User: The target is YopX protein domain-containing protein.

Target sequence: MYDRTITVFNRSGSEKNGFVWFPTIIDGVDLVVDKGAVMAKTGLSDADKANLHIRYISIEGRPLVEGKSYLLPKEWNAQTYEGKMLSITFNEGHDFFIEGEYPEEVIVEDESIYANGLLSYMKSKYDNVFKINTVGKYNLIPHFEIGGE

Starting binder: DKKELIRKMSEILKELMETEPENLKEAYEKYKEFQKLEAKFYRYFKKKSDDIKARRVLRKLGNRLFYAIVRNDRKGISEVAKEFLKELEKLQ

In silico complex, binder last:
């Protein structure tokens, strides 16, 4: 059911130059969370998993999410600062999302204000914070399927 | 130049209100130009509470405008554009 809201954080930059995070709030997504807390008794990490479905619209062959152009991860990272604000990506192993709206809907230009980076901070503060680990794009029924942990 | 960005954004919103809707390509090209100005305009916003609220309002209006355009909803385009103009006037 496409009735949830999430915020995707797209990561730009490098360890050398510092990471900058570009948030995008996406309304009307389908989010299913599989709690793995039972497995923690065996000494395994809590492996909560998310299955996220995001619809997209194509205009003249260009896929859009929340009015932003979808770009492949390398293409997105090649954009200017303003180009990154106008676009969105889903970069496996780098980007993450949270359920809900990020209270400060602004670019996080200095993640060093968070002791261990933004993702670690978000996981320590909130439930339902997931690093993106798989991305599929489907054209017959236009949507993305995103797996997160 | 904040005032110049507001002026240019306002002109595009007025043009969208007057654009015949049967040409989706024309409306979408105006929307793309508007988005480029909007991105530059958002750089004037700080992490202060009032600025965050204003950005959130404008971002939601931008999404409503986008969906009105792709749905060919002329009444919706006009309504959202008028609302957007009012919000821009507050920020001058």
């Amino acid at each position: 059911m496409y009735d949830r809201t999430i915020t995707v954080f797209n990561r730009s930059g490098s360890e050398k130059n510092g990471f900058v995070w570009f948030p995008t709030i996406i309304d009307g997504v389908d989010l299913v969370v599989d709690k793995g807390a039972v497995m923690a008794k065996t000494g395994l990490s809590d492996a909560d998993k998310a299955n996220l479905h995001i619809r997209y619209i194509s205009i003249e062959g260009r896929p859009l999410v929340e009015g932003k152009s979808y770009l492949l991860p390398k293409e997105w990272n090649a954009q200017t600062y303003e180009g990154k604000m106008l676009s969105i990506t889903f970069n496996e192993g780098h980007d993450f999302f949270i359920e809900g709206e990020y209270p400060e809907e602004v670019i996080v230009e200095d993640e060093s204000i968070y002791a261990n980076g933004l993702l670690s901070y978000m996981k320590s503060k909130y439930d339902n914070v997931f690093k993106i680990n798989t991305v599929g794009k489907y054209n017959l029924i236009p949507h993305f399927e995103i797996g997160g942990e | 130049d904040k005032k110049e960005l507001i002026r240019k954004m306002s002109e595009i919103l007025k043009e969208l209100m007057e654009t015949e809707p049967e040409n989706l390509k024309e409306a979408y090209e105006k929307y793309k130009e508007f988005q480029k100005l909007e991105a530059k305009f958002y750089r004037y916003f700080k992490k202060k509470s009032d600025d965050i609220k204003a950005r959130r309002v404008l971002r939601k209006l931008g999404n409503r405008l986008f969906y009105a355009i792709v749905r060919n909803d002329r009444k919706g385009i006009s309504e959202v554009a008028k609302e957007f103009l009012k919000e821009l006037e507050k920020l001058q």

Expert: All structures and changes in binding here are predictions, not measurements.

User: In which direction do the binder edits Y28I, Y31H and R43H push binding?

Expert: Sharply downward, by prediction. In the starting template, Y28 rests against target I59 and L64, Y31 grazes target G67, and R43 forms a salt bridge with target E82. The variant has no reliable placement, so its contacts are unknown.

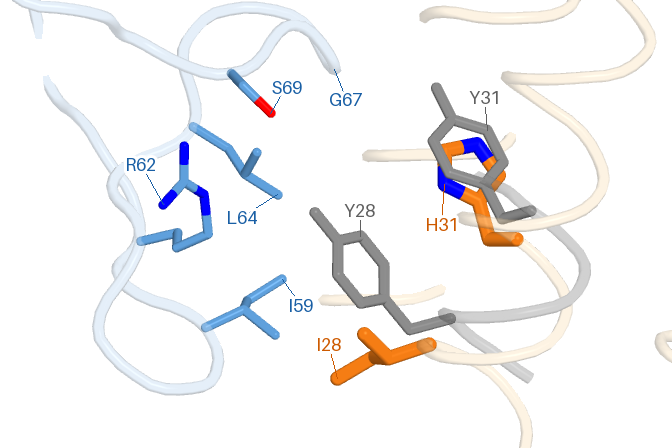
Y28I and Y31H near target I59, L64 and G67, with old side chains gray, new ones orange and target residues blue. Each close-up shows one of several predicted models, with close polar atoms joined by dashes; the discussion ignores those that don't recur across predictions.

User: Is the variant with R43Q, R56Y and F66L a downgrade from the template?

Expert: Yes, a predicted downgrade, with an uncertain pose. Removing both arginines forfeits salt bridges to target E82 and E101, while leucine shrinks the side chain touching target L64 and G67.

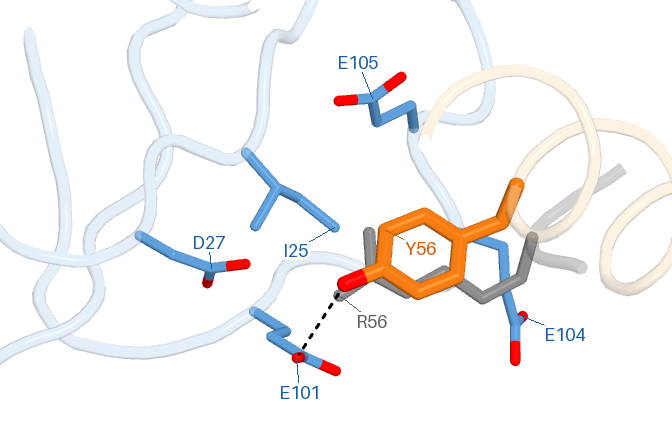
R56Y near target I25, E101 and E105.

User: Does binding get worse or better with Y28F, Y42D, K47P and R55K?

Expert: Much worse, most likely, and no dependable pose emerges. Aspartate replaces a ring lying against target M85, and proline constrains the loop touching target V106. Either could hurt, but neither is isolated.

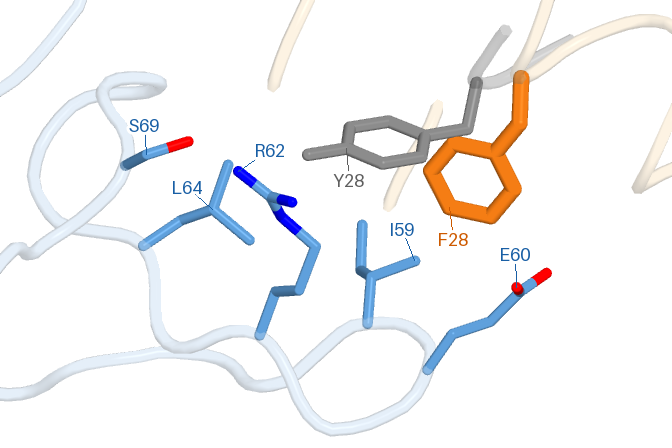
Y28F near target I59 and L64, overlaid on the template's pose.

User: Do K47A, R55Y, R59W and Y67V reduce affinity?

Expert: Yes, predicted affinity falls steeply. R55 and R59 hydrogen-bond to the target backbone at E105 and E66. Rigid rings may not reproduce that reach, though the new arrangement is unresolved.

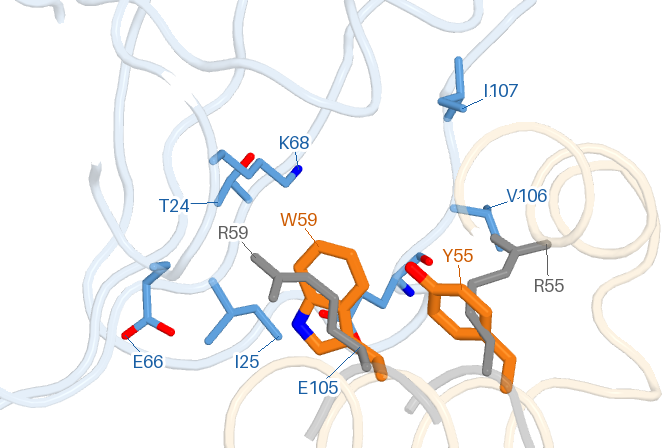
R59W and R55Y near target E66 and E105, overlaid on the template's pose.

User: What happens to binding with Y31T, A39Y and K40R?

Expert: It probably deteriorates. A39 nestles among target E82, M85 and L86, where tyrosine may be too bulky. Without a trustworthy pose, that remains an inference.

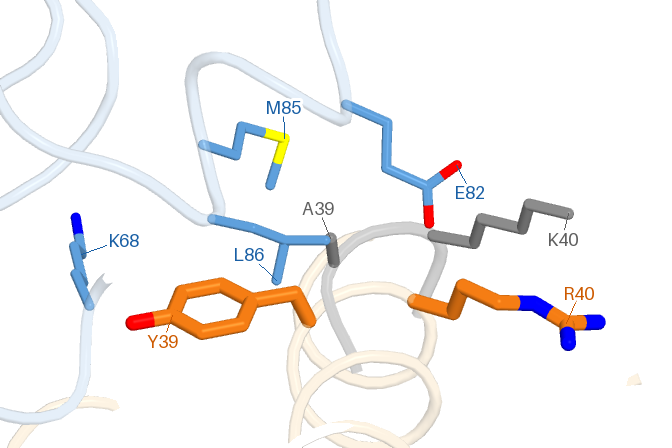
A39Y and K40R near target E82, M85 and L86.

User: How's binding affected by K47M, R56E and Y67R?

Expert: Very negatively, in the prediction. R56E puts an acid where arginine pairs with target E101, inviting repulsion, and Y67R removes the ring against target I57. Where this variant sits is unclear.

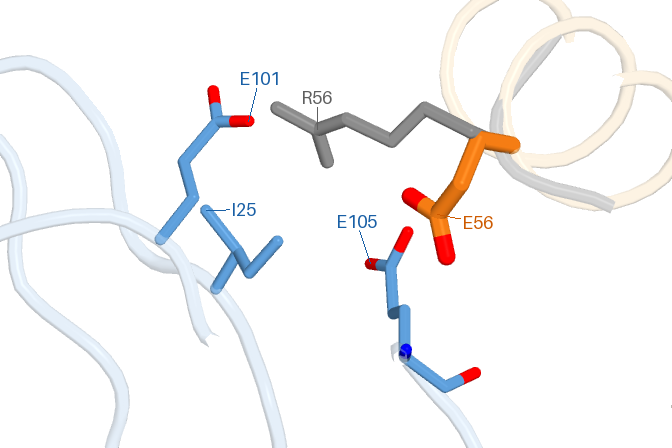
R56E near target E101 and E105, overlaid on the template's pose.

User: Which way do E18K, A39V, R43V and F45Y push binding?

Expert: Strongly upward, by prediction, making this the template. V39 keeps alanine's neighbours with more nonpolar surface. V43 gives up the salt bridge to target E82 but touches target Y81 and M85, suggesting this patch suits compact hydrophobic residues. Binder positions 18 and 45 make no lasting contact, and K47 leaves target V106.

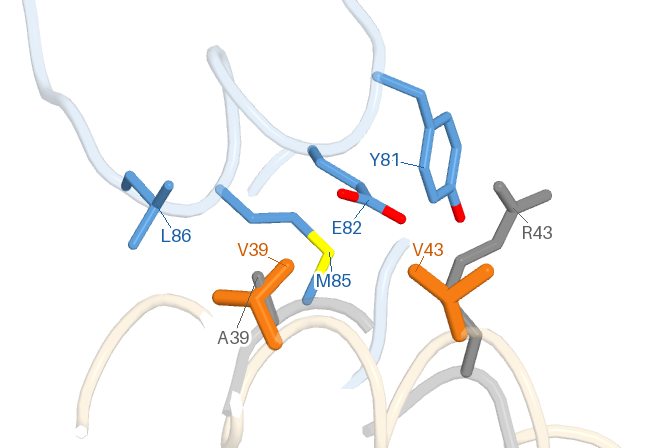
A39V and R43V near target Y81, E82, M85 and L86.

User: Should K25Y, Y42F, K46E and R59N count as a downgrade?

Expert: Yes, a large predicted one, with a different pose. Binder positions 25, 42 and 46 lose touch with target E60, M85 and E109, respectively. N59 hydrogen-bonds to target E66, but the salt bridges to target E105 and E109 disappear.

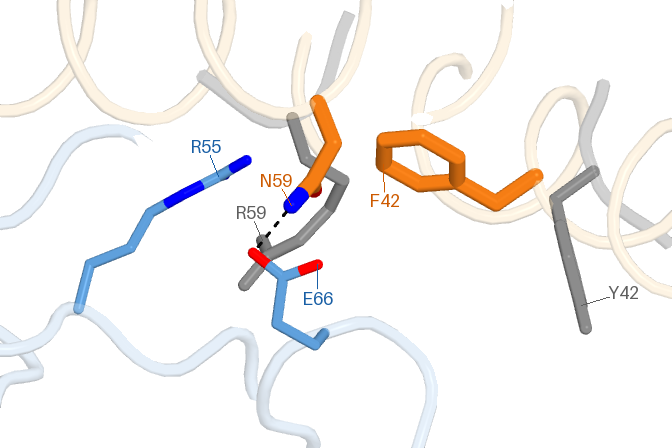
R59N and Y42F with target R55 and E66, the template overlaid on the variant's pose.

User: Is binding worse or better with R56Y, K60R and F66L?

Expert: Much better, most likely, so these edits enter the template. Y56 trades the salt bridge to target E101 for contact with E104 and E105, still touching I25. R60 switches from target E101 to salt bridges with D27 and E66, while L66 meets target I59. R56Y and F66L also appear in an earlier losing variant, so their value may depend on the accompanying residues.

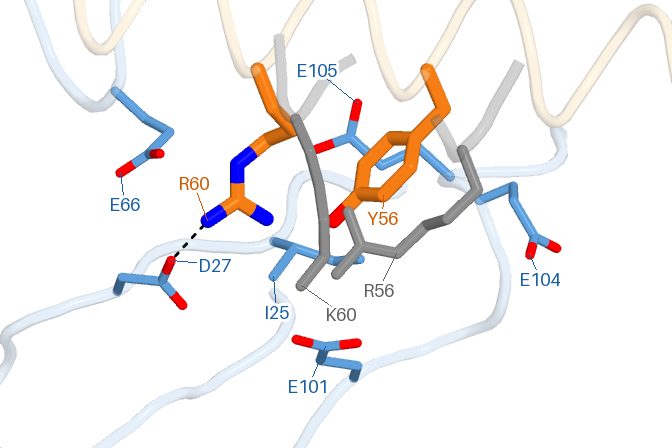
R56Y and K60R near target I25, D27, E66, E104 and E105.

User: Do L24H, Y28D, K46F and R60Y lower affinity?

Expert: Yes, modelled affinity drops greatly and the pose changes. D28 abandons tyrosine's contacts with target I59, R62 and L64. Binder positions 46 and 60 lose their salt bridges, with Y60 lying against target I59 instead.

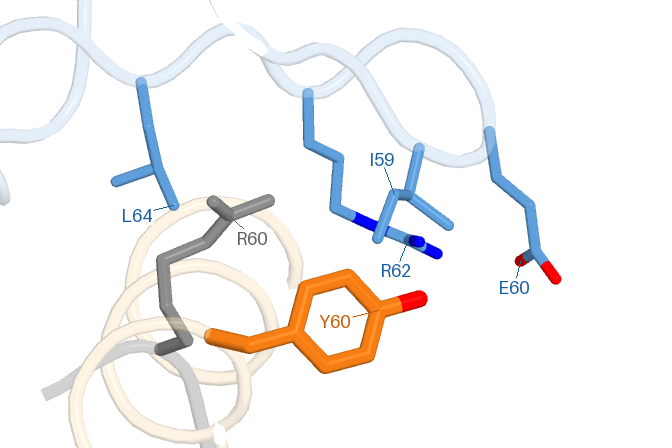
R60Y near target I59 and L64, the template overlaid on the variant's pose.

User: What becomes of binding with Y42E, R55Y and Y56F?

Expert: It probably deteriorates badly, leaving the placement uncertain. Y42 touches target M85 and I107 and hydrogen-bonds to the latter's backbone, a combination glutamate is unlikely to match. R55Y also removes a salt bridge to target E105.

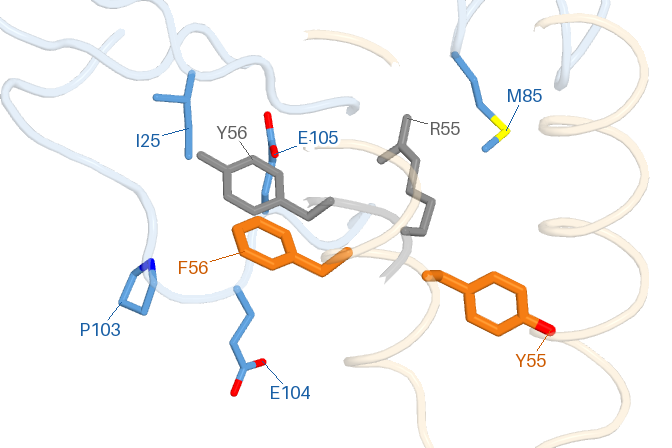
Y56F and R55Y near target I25, E104 and E105.

User: How do K25Q, R59Q, N63Q and Y67E affect binding?

Expert: Very negatively, as modelled, with no reliable pose. R59, N63 and Y67 all hydrogen-bond to target E66. Removing two positive charges and adding an acid plausibly suits this acidic surface poorly.

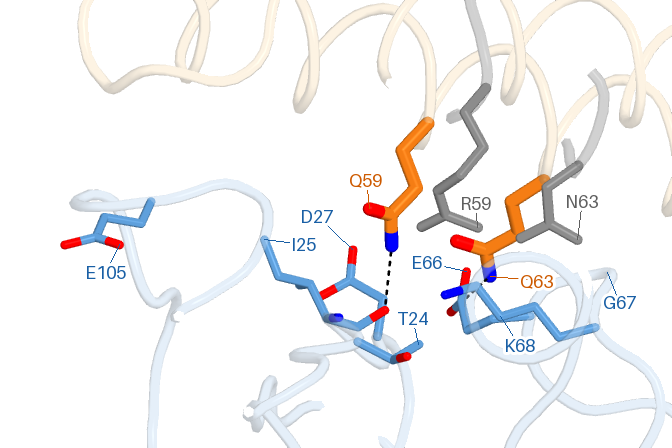
N63Q and R59Q near target E66, G67 and E105.

User: Where do Y28H, Q35K and I52L send binding?

Expert: Far downward, by prediction. Histidine offers less nonpolar surface for target I59 and L64, and lysine replaces a glutamine bonded to target G67's backbone. The pose is too uncertain to confirm either explanation.

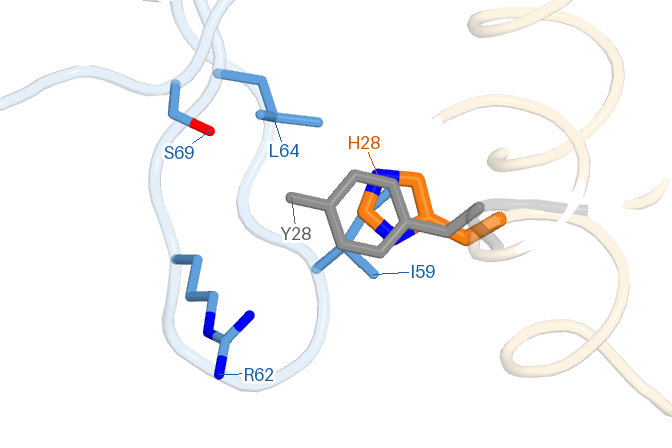
Y28H near target I59, R62 and L64.

User: Is the variant with Y28F, Q35L, Y56W and R60E a downgrade?

Expert: Yes, a severe one is predicted, without a credible pose. Leucine cannot make Q35's side-chain hydrogen bond, and R60E reverses the charge that pairs with target D27 and E66.

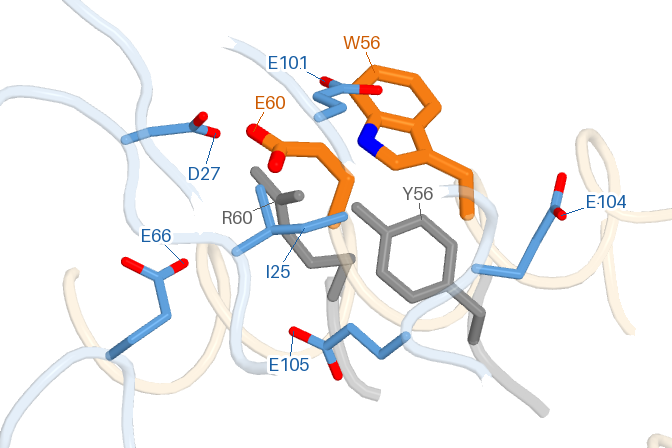
Y56W and R60E near target I25, D27 and E66, overlaid on the template's pose.

User: Does binding get worse or better with Y31W, N63V and Y67K?

Expert: Better, most likely, and this becomes the template. W31 preserves tyrosine's contact and backbone hydrogen bond with target G67. V63 loses asparagine's hydrogen bonds but still touches target E66, with which K67 now forms a salt bridge. Binder Q35 also gains a bond to target L86's backbone. These additions may outweigh the lost bonds and Y67's contact with target I57.

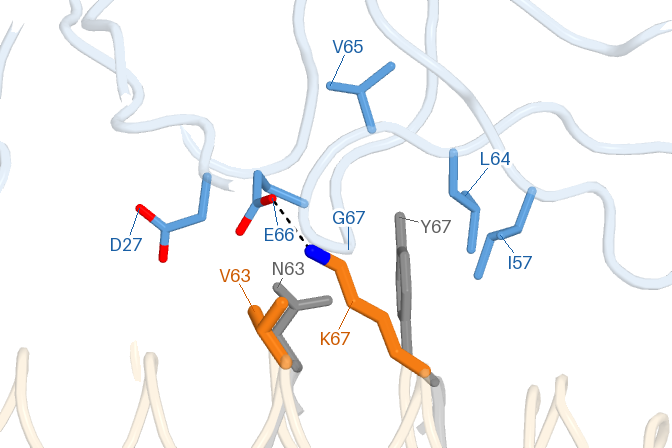
Y67K and N63V near target I57, E66 and G67.

User: Do Q35E, K46N and R55K reduce affinity?

Expert: Yes, expected affinity decreases sharply. E35 pairs with target R62 but loses the bonds to target G67 and L86, presumably because a carboxylate cannot donate hydrogen bonds. N46 gives up the salt bridge to target E109, and binder W31 and Y42 lose contacts too.

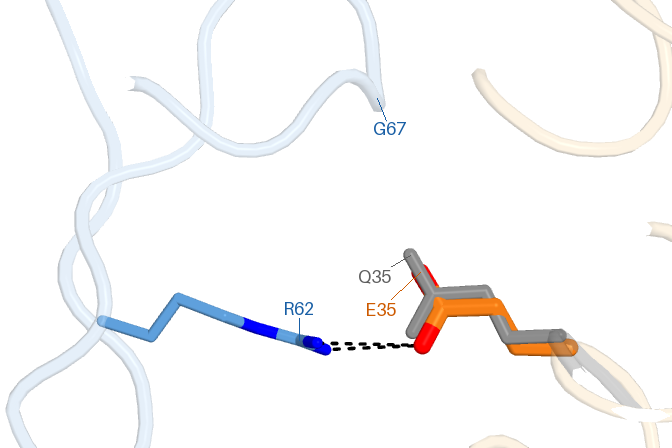
Q35E near target R62 and G67, the template overlaid on the variant's pose.

User: What happens to binding with L24S, R55F and L66A?

Expert: It probably weakens greatly. S24 and A66 no longer reach target I59, and F55 makes no lasting contact. The old contacts are too light to explain much, though binder W31, Q35 and V43 also lose interactions.

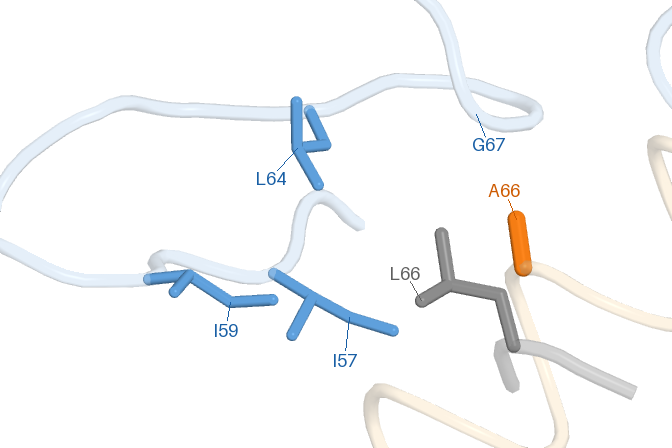
L66A near target I59, L64 and G67.

User: How's binding affected by K25Q, V63T and V70L?

Expert: Very negatively, in the prediction. The edited positions still touch target E60, E66 and I57, and Q25 even adds a hydrogen bond, so local contacts don't explain it. Elsewhere, binder W31 and Q35 each lose a bond to the target backbone, which may matter more.

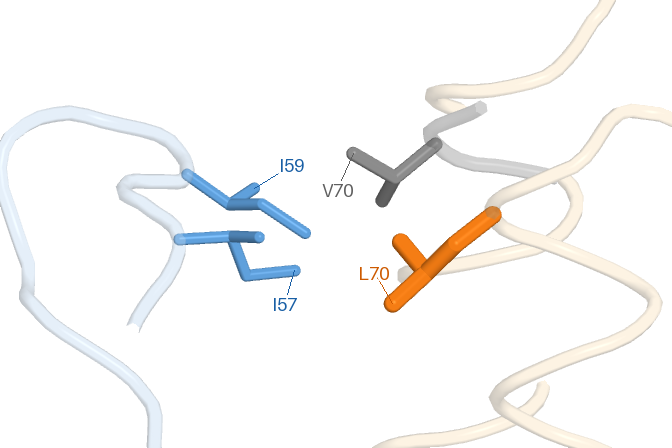
V70L near target I57 and I59.

User: Which design is best overall, and what does this target want?

Expert: The best, predicted to bind far better than the start and with a confidently modelled interface, is: DKKELIRKMSEILKELMKTEPENLKEAYEKWKEFQKLEVKFYVYYKKKSDDIKARYVLRRLGVRLLKAIVRNDRKGISEVAKEFLKELEKLQ

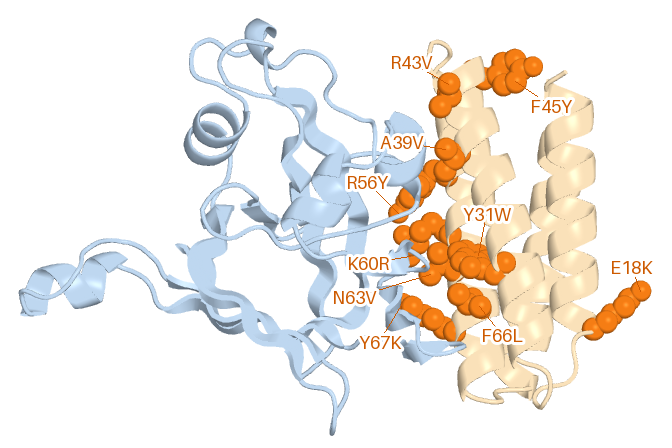
The final complex, target pale blue and binder pale orange, with changed side chains as orange spheres.

It carries E18K, A39V, R43V and F45Y, then R56Y, K60R and F66L, then Y31W, N63V and Y67K. Edits come in groups, so individual preferences are inferences.

The predictions favor aromatic binder residues at three sites: Y28 against target I59 and L64, Y42 against target M85 and I107, and Y56 against target I25, E104 and E105. Compact valines suit binder positions 39 and 43 on the target's Y81 to L86 helix, and 63 and 70 beside target E66 and I57. Binder W31 and Q35 supply hydrogen bonds to the target backbone. Positive K46, R59, R60 and K67 pair with target E109, E105, D27 and E66, respectively.

The predictions disfavor acids facing those acidic residues, bulk at binder position 39, and replacing binder Y28, Q35, Y42, K46, R55 or R59, since every variant that does so fares worse.